The binder covers a surface of mixed character: an exposed strand edge, the loop that follows it, and helix faces carrying both acidic and basic side chains. The target is the CRISPR-associated protein Cas2 from Alphaproteobacteria, and the sequence shown may be one domain of it. All structures and all verdicts on binding here are computed; no experiment stands behind them.

Target sequence: MAYFMINYDLEKSKDYQKLITELERLGAAKAALSSWFVELDNTTSEVRDHLSGFVDDDDILIVTAFITKPRYTRMKTPGHNWLNDRFN

Starting binder, a minibinder of 84 residues: GPSVREQIAEIWAAYQALLRRAGFAGNIRVPVPKTPARLREQLEAHERFLEGKLEEHRDDPEMAAKIREMLAMVRRMLRLVERL

Predicted starting complex, target first:
């Protein structure tokens, strides 16, 4: 089991609802406009490979595994709660 | 007999296998959530996902039957979560 931060940058006017719907299905929590946290029992490469099927070839998708609590100035409420549930 | 947690874990494993066979999960493995609140949230997300898939496949009786089977598993786990 590992924690991942998912960051994306989709080309303007593209429909990114496919990626968002999948992140929601996986129980991910929105941390910022284009950043989510998720807990999965996978390698970083497996997560990247899976999520790449929900974006286009010219879209940016970054998957980062982390162990220590991220530090932040501001965060969307779902991401804030997700972190506090796991690091408190 | 098995505890409520053991019953949920068993259904969760079977559900994940069926989801993968239907081609809906790829190689993703979502761990069994540790708290009842997290588990309920994930199960509700899976229920919404499957309801969308059922509508998408309304003209495919074989796939619709598989999706209904998966929905029944998710809904059974939702009922069991209420006992935690």
């Amino acid at each position: 089991m590992a924690y991942f931060m998912i960051n994306y940058d989709l080309e303007k006017s593209k429909d990114y609802q496919k990626l968002i719907t999948e992140l929601e299905r996986l129980g991910a929590a929105k941390a910022a406009l284009s950043s989510w946290f998720v807990e999965l029992d996978n390698t970083t490469s497996e997560v990247r490979d899976h999520l790449s099927g929900f974006v286009d070839d010219d879209d940016i998708l970054i998957v980062t595994a982390f162990i220590t609590k991220p530090r932040y100035t501001r965060m969307k409420t779902p991401g804030h709660n997700w972190l506090n549930d796991r690091f408190n | 007999g098995p505890s409520v947690r053991e019953q949920i874990a068993e259904i969760w494993a079977a559900y994940q296998a069926l989801l993968r066979r239907a081609g809906f999960a790829g190689n993703i493995r979502v761990p069994v959530p540790k708290t009842p609140a997290r588990l309920r949230e994930q199960l509700e997300a899976h229920e919404r996902f499957l309801e969308g898939k059922l509508e998408e496949h309304r003209d495919d009786p074989e796939m619709a039957a598989k999706i209904r089977e998966m929905l029944a598993m998710v809904r059974r786990m939702l009922r069991l979560v209420e006992r935690l």

On the target, the strand edge offers E39 and L40, the loop D41 and N42, and the helices R25, L26, E46, V47, H50, D85 and R86. The starting binder meets them with a loop, residues 27 to 31, and with its second helix. In the loop, I28, V30 and P31 lie against L40, while R29 forms a salt bridge with E46 and hydrogen bonds with D41 and N42. In the helix, Q42 bonds to the backbone of L26, and H46 and F49 rest on R25.

## Variant 1: positions 30, 41 and 49

This variant combines V to W at position 30 in the loop with E to A at position 41 and F to W at position 49, both in helix 2. Together the swaps are predicted to be helpful, and all three are carried forward. V30 sits against the target's L40, whereas W30 reaches R25 and L26. W49 stays on R25, as F49 did, and A41 has no steady contact, like E41 before it. The larger aromatic surface near R25 may contribute, but the swaps are not separated here.

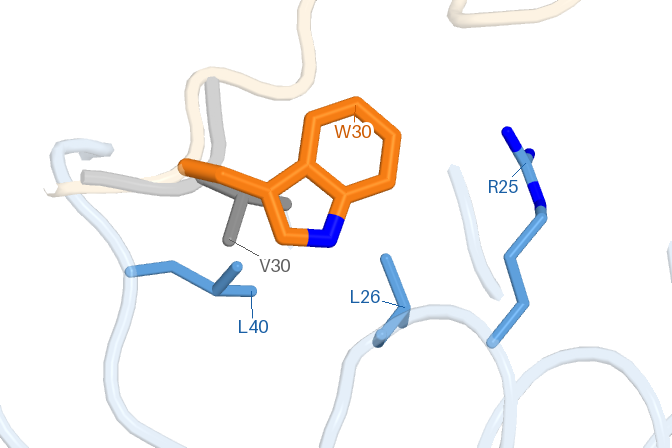
V to W at position 30, with the old side chain in gray, the new one in orange and the target's R25, L26 and L40 in blue. Throughout, dashed lines are the polar contacts of just the one model drawn; the description keeps to bonds found in a majority of the models.

## Variant 2: positions 19, 25 and 31

Here L becomes P at position 19 in helix 1, A becomes V at position 25 in the loop, and P becomes L at position 31. The variant scores far below the best design so far, which stays unchanged. The model settles on no reliable placement, so no new contacts can be read. Before the swaps, P31 lies against M1, E39 and L40 of the target, while L19 and A25 make only marginal contact. Proline tends to disrupt helices, so P19 is a plausible culprit, though the three swaps came together.

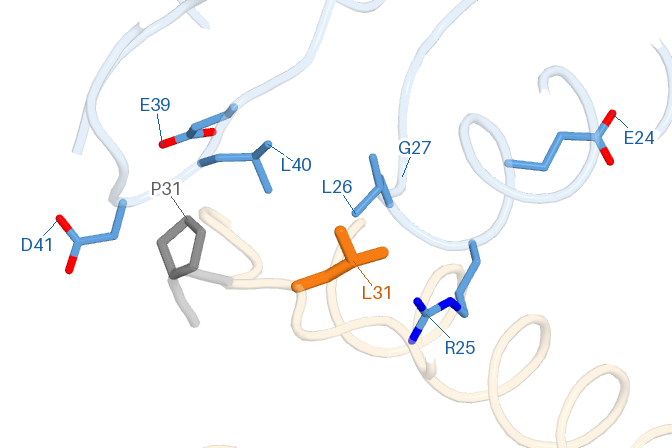
P to L at position 31, laid onto the earlier design's pose, with the target's E24, R25, L26, G27, E39, L40 and D41.

## Variant 3: position 29

A single swap, R to Y at position 29 in the loop, is predicted to be very harmful, and R29 stays. In the best design so far, R29 pairs with the target's E46, its side chain bonds to the backbone of D41, and its own backbone bonds to D41 and N42. With Y29 the complex has no dependable pose. Tyrosine carries no positive charge to offer E46, which probably matters here.

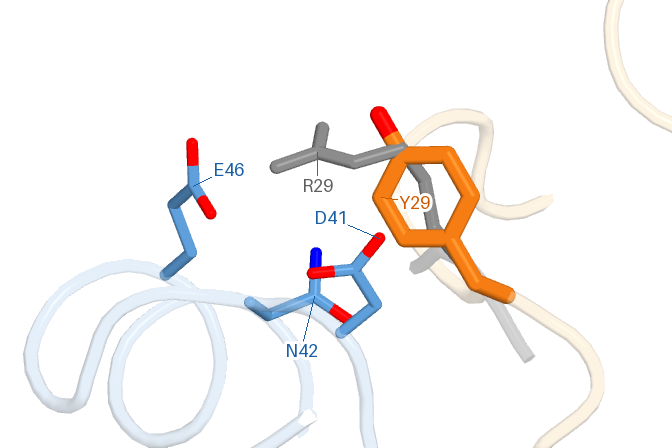
R to Y at position 29, beside the target's D41, N42 and E46.

## Variant 4: position 14

The swap is A to E at position 14, in helix 1. It is predicted to bind more tightly than the best design so far, and E14 is carried forward. Neither A14 nor E14 has a steady contact with the target, so the interface does not explain the gain.

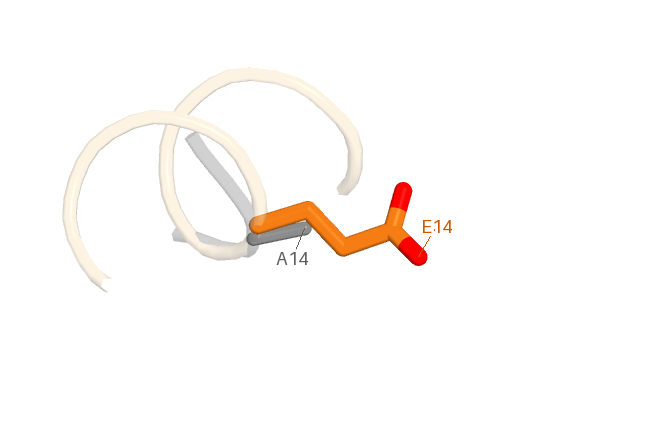
A to E at position 14, where no target residue is close enough to be drawn.

## Variant 5: position 46

H to N at position 46, in helix 2, is expected to hurt badly, so H46 stays. Locally the swap looks favorable: H46 only grazes the target's R25, while the side chain of N46 bonds to the backbone of R25. Elsewhere, F24 loses its backbone bond to R25, I28 leaves L26, and R38 loses its salt bridge with D85. One new polar bond may not repay those losses.

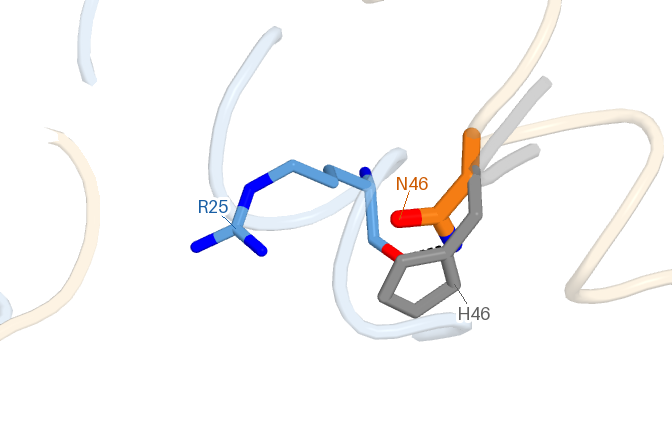
H to N at position 46, next to the target's R25.

## Variant 6: position 45

A to Y at position 45, also in helix 2, scores below the best design so far and is dropped. A45 has only slight contact with the target's E24 and R25; Y45 lies against both and bonds to E24. Yet R29 loses its salt bridge with E46, W30 leaves R25, and P31 leaves L40. The bulk of tyrosine may shift the binder away from its better contacts in the loop.

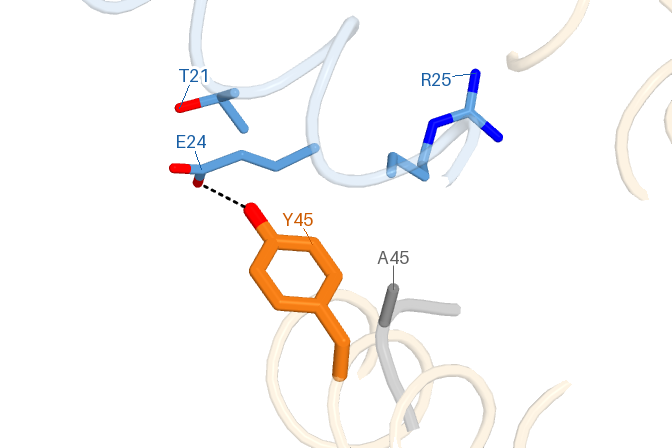
A to Y at position 45, with the target's T21, E24 and R25.

## Variant 7: position 49

With W to Y at position 49 in helix 2, the binder is predicted to bind more weakly, and W49 is kept. Both side chains rest on the target's R25, and no other contact is recorded as changing. Tryptophan has the larger aromatic surface to set against the charged arginine, which may account for the difference.

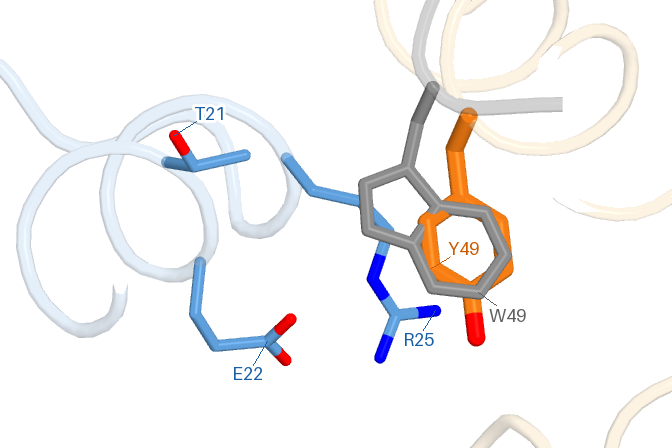
W to Y at position 49, with the target's T21, E22 and R25.

## Variant 8: positions 46, 57 and 83

H to N at position 46 returns, now with H to Y at position 57 in helix 2 and R to Q at position 83 in helix 3. The combination is predicted to be harmful, and none of it is kept. N46 again bonds through its side chain to the backbone of the target's R25. Positions 57 and 83 have no steady contact before or after, so the contacts leave the result unexplained.

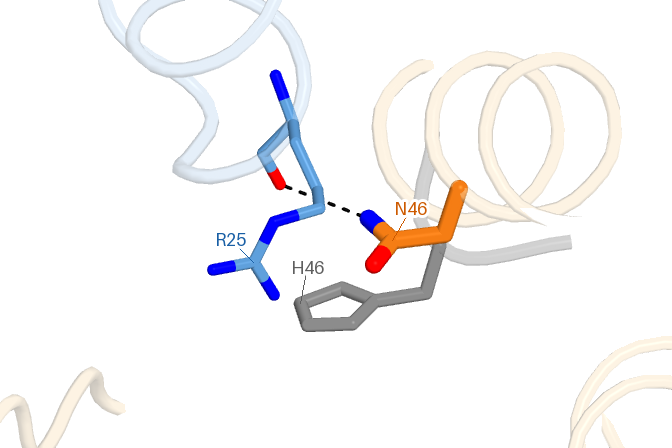
H to N at position 46, shown with the target's R25.

## Variant 9: position 29

R to S at position 29 scores below the best design so far, and R29 remains. S29 keeps the backbone bonds to the target's D41 and N42 but loses the salt bridge with E46 and the side-chain bond to the backbone of D41. R38 and Q42 also lose their bonds to the backbones of D85 and R25. Serine is short and uncharged, so it probably cannot replace what the arginine side chain does.

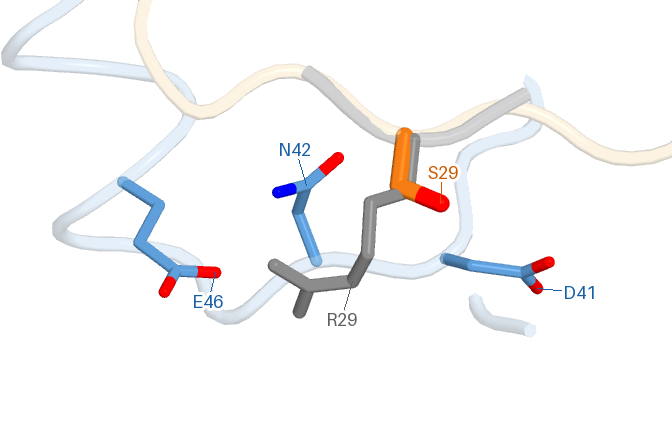
R to S at position 29, near the target's D41, N42 and E46.

## Variant 10: positions 30, 46 and 57

W goes back to V at position 30, with H to N at position 46 and H to Y at position 57. As a set, these swaps are predicted to be helpful, and all three are carried forward. V30 gives up the target's R25 and L26 but keeps L40. N46 bonds to the backbone of R25, and Q42 gains a bond to the backbone of L26. Y57 has no steady contact. N46 fares poorly in both variants that keep W30, so the two side chains, both working near R25, may suit each other badly; no variant isolates this.

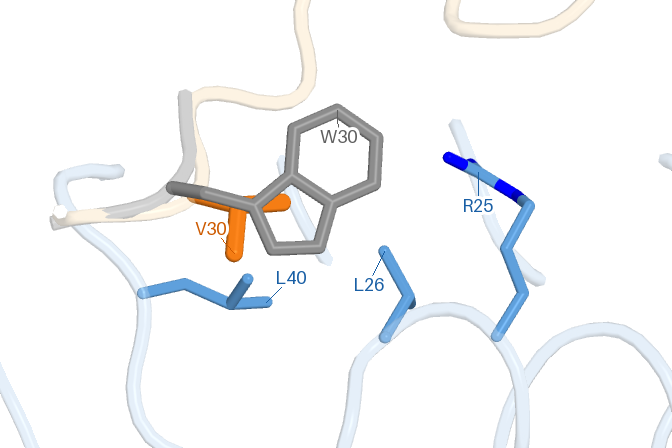
W to V at position 30, with the target's R25, L26 and L40.

## Variant 11: positions 19, 34 and 46

The swaps are L to I at position 19, K to L at position 34 in the loop, and N to Y at position 46. The variant is expected to hurt severely, and the best design so far stands. No trustworthy pose emerges. Beforehand, N46 holds the backbone of the target's R25, while L19 and K34 contribute only light touches to R25 and M1. Tyrosine is much bulkier than asparagine and may not fit at position 46, but the swaps are not separated.

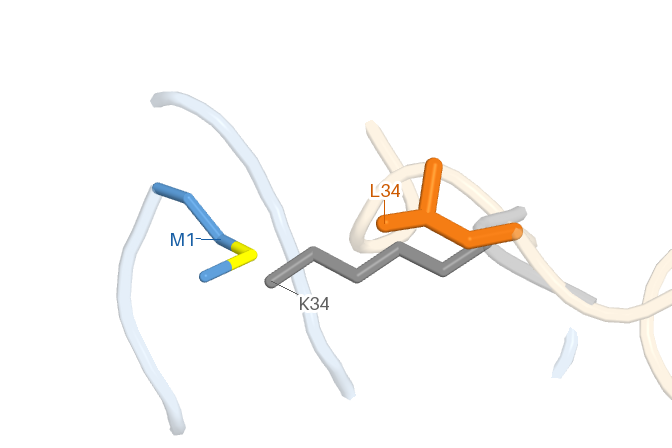
K to L at position 34, laid onto the earlier design's pose, with the target's M1.

## Variant 12: positions 24, 31 and 46

F becomes K at position 24 in the loop, P becomes A at position 31, and N reverts to H at position 46. This scores far below the best design so far, and nothing is retained. The predicted placement is again unreliable. P31 had rested on the target's E39, L40 and D41, and N46 had bonded to the backbone of R25. K24 would bring positive charge near R25, a likely source of repulsion, though any of the three swaps could be responsible.

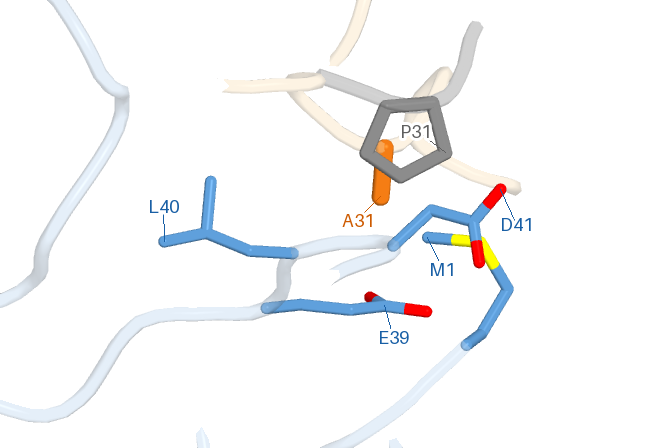
P to A at position 31, with the target's M1, E39, L40 and D41.

## Variant 13: position 29

R to T at position 29 is predicted to bind more weakly, so R29 stays once more. T29 keeps its place against the target's D41 and the backbone bonds to D41 and N42. It loses the salt bridge with E46 and the side-chain bond to the backbone of D41. As with serine, the missing positive charge is the likeliest reason.

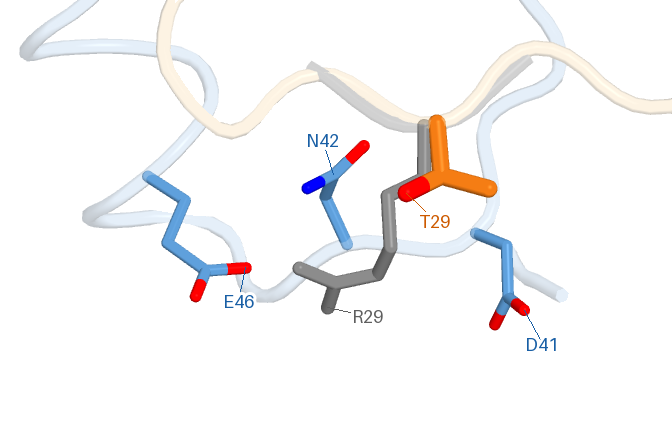
R to T at position 29, with the target's D41, N42 and E46.

## Variant 14: position 2

P to K at position 2, in the loop at the start of the chain, is predicted to be harmless: it scores level with the best design so far and is not carried forward. Neither residue has a steady contact with the target, which fits the lack of change.

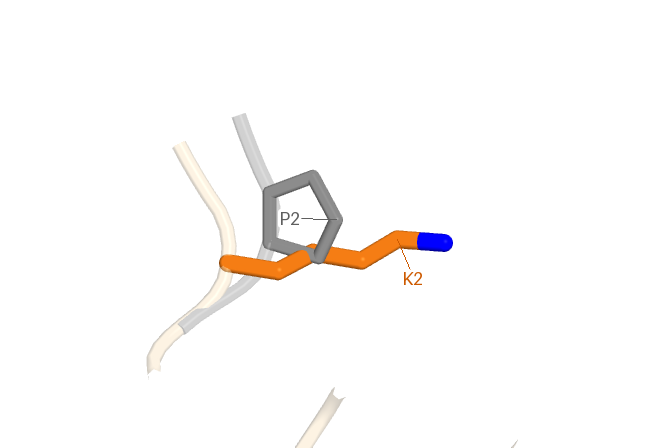
P to K at position 2, where no target residue is close enough to be drawn.

## Variant 15: positions 31, 46 and 52

This variant joins P to S at position 31, N to D at position 46, and G to A at position 52 in helix 2. It is predicted to be very harmful and is set aside. With no credible pose, the new contacts are unknown. P31 and N46 both touch the target beforehand; G52 does not. The negative charge of D46 might be expected to suit R25, so the contacts do not explain the outcome.

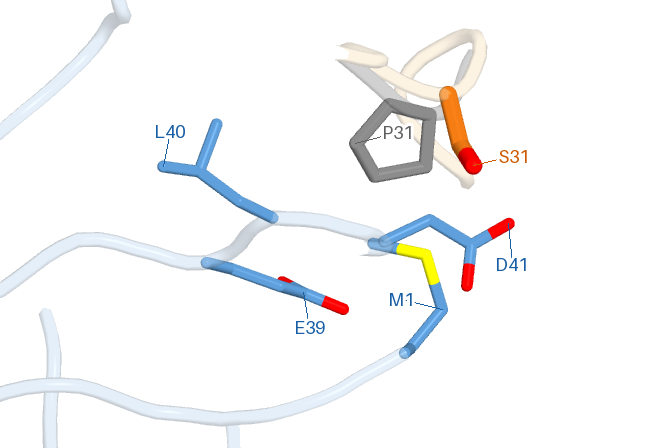
P to S at position 31, with the target's M1, E39, L40 and D41.

## Variant 16: position 50

L to A at position 50, in helix 2, scores above the best design so far, and A50 is carried forward. Neither side chain has a steady contact with the target. The benefit may lie within the binder itself, but the contacts cannot show it.

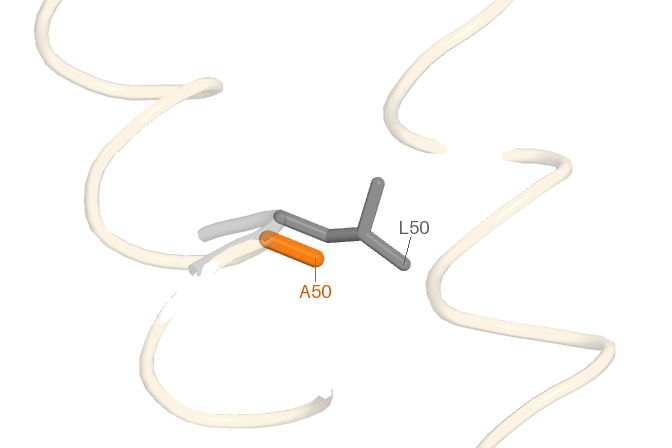
L to A at position 50, where no target residue is close enough to be drawn.

## Variant 17: positions 24, 30 and 45

The swaps are F to E at position 24, V to D at position 30, and A to F at position 45. Together they are expected to hurt badly, and none is kept. E24 touches the target as lightly as F24 did, F45 lies against E24 and R25, and D30 sits against L26 and L40. I28 leaves V47, and R38 loses both its bonds to D85. A charged aspartate against two greasy leucines is a poor match, and probably part of the cause.

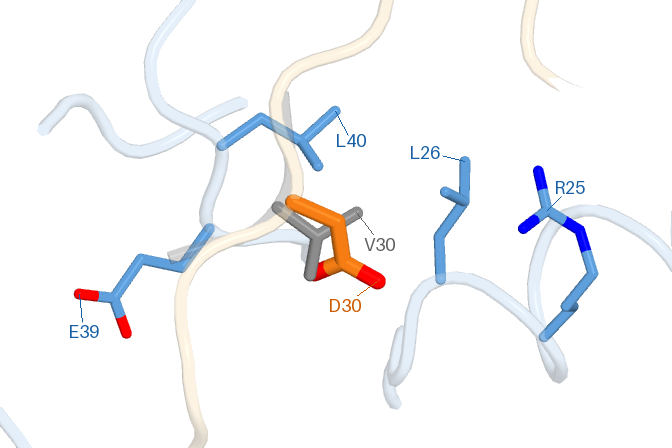
V to D at position 30, with the target's R25, L26, E39 and L40.

## The final design

The best design is the one reached at variant 16. It differs from the start by E14, A41, N46, W49, A50 and Y57, and is predicted to bind far more tightly.

Final binder: GPSVREQIAEIWAEYQALLRRAGFAGNIRVPVPKTPARLRAQLEANERWAEGKLEEYRDDPEMAAKIREMLAMVRRMLRLVERL

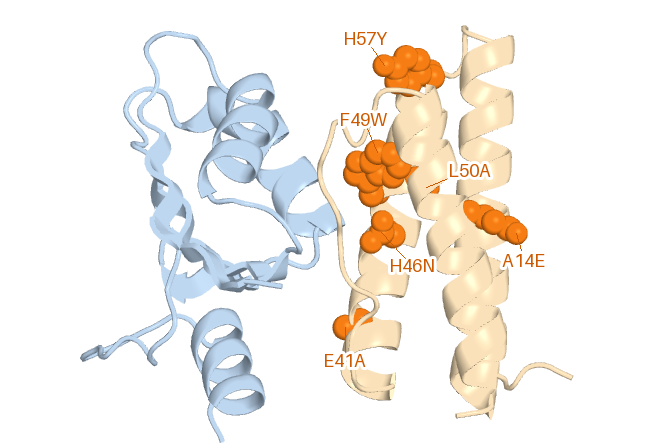
The whole final complex, with the target in pale blue, the binder in pale orange and the side chains that differ from the start as orange spheres.

## What this target wants from a binder

The predictions favor a long, positively charged side chain at position 29, facing the target's E46 and D41: Y, S and T all score lower there. Position 30 suits a hydrophobic residue against L40. V and W both appear in improved designs, while D appears only in a poor combination. P31 is best left alone, since L, A and S each occur only in variants that fall far behind, though never by themselves.

On helix 2, position 49 favors a large aromatic on R25, with W ahead of Y in a direct comparison. Position 45 is better small: Y hurts alone, and F appears in a poor combination. N46 can hold the backbone of R25, but its value seems to depend on its neighbors, and it helps only in the set that restores V30. R38 and Q42, never varied, bond to D85 and L26 in the final model and are sensible to keep.

The main things to avoid are losing the charge at 29, adding bulk at 45 and, more tentatively, putting a charge at 30 or a proline in helix 1. Positions away from the target also count: E14 and A50 each help alone, for reasons the contacts do not reveal.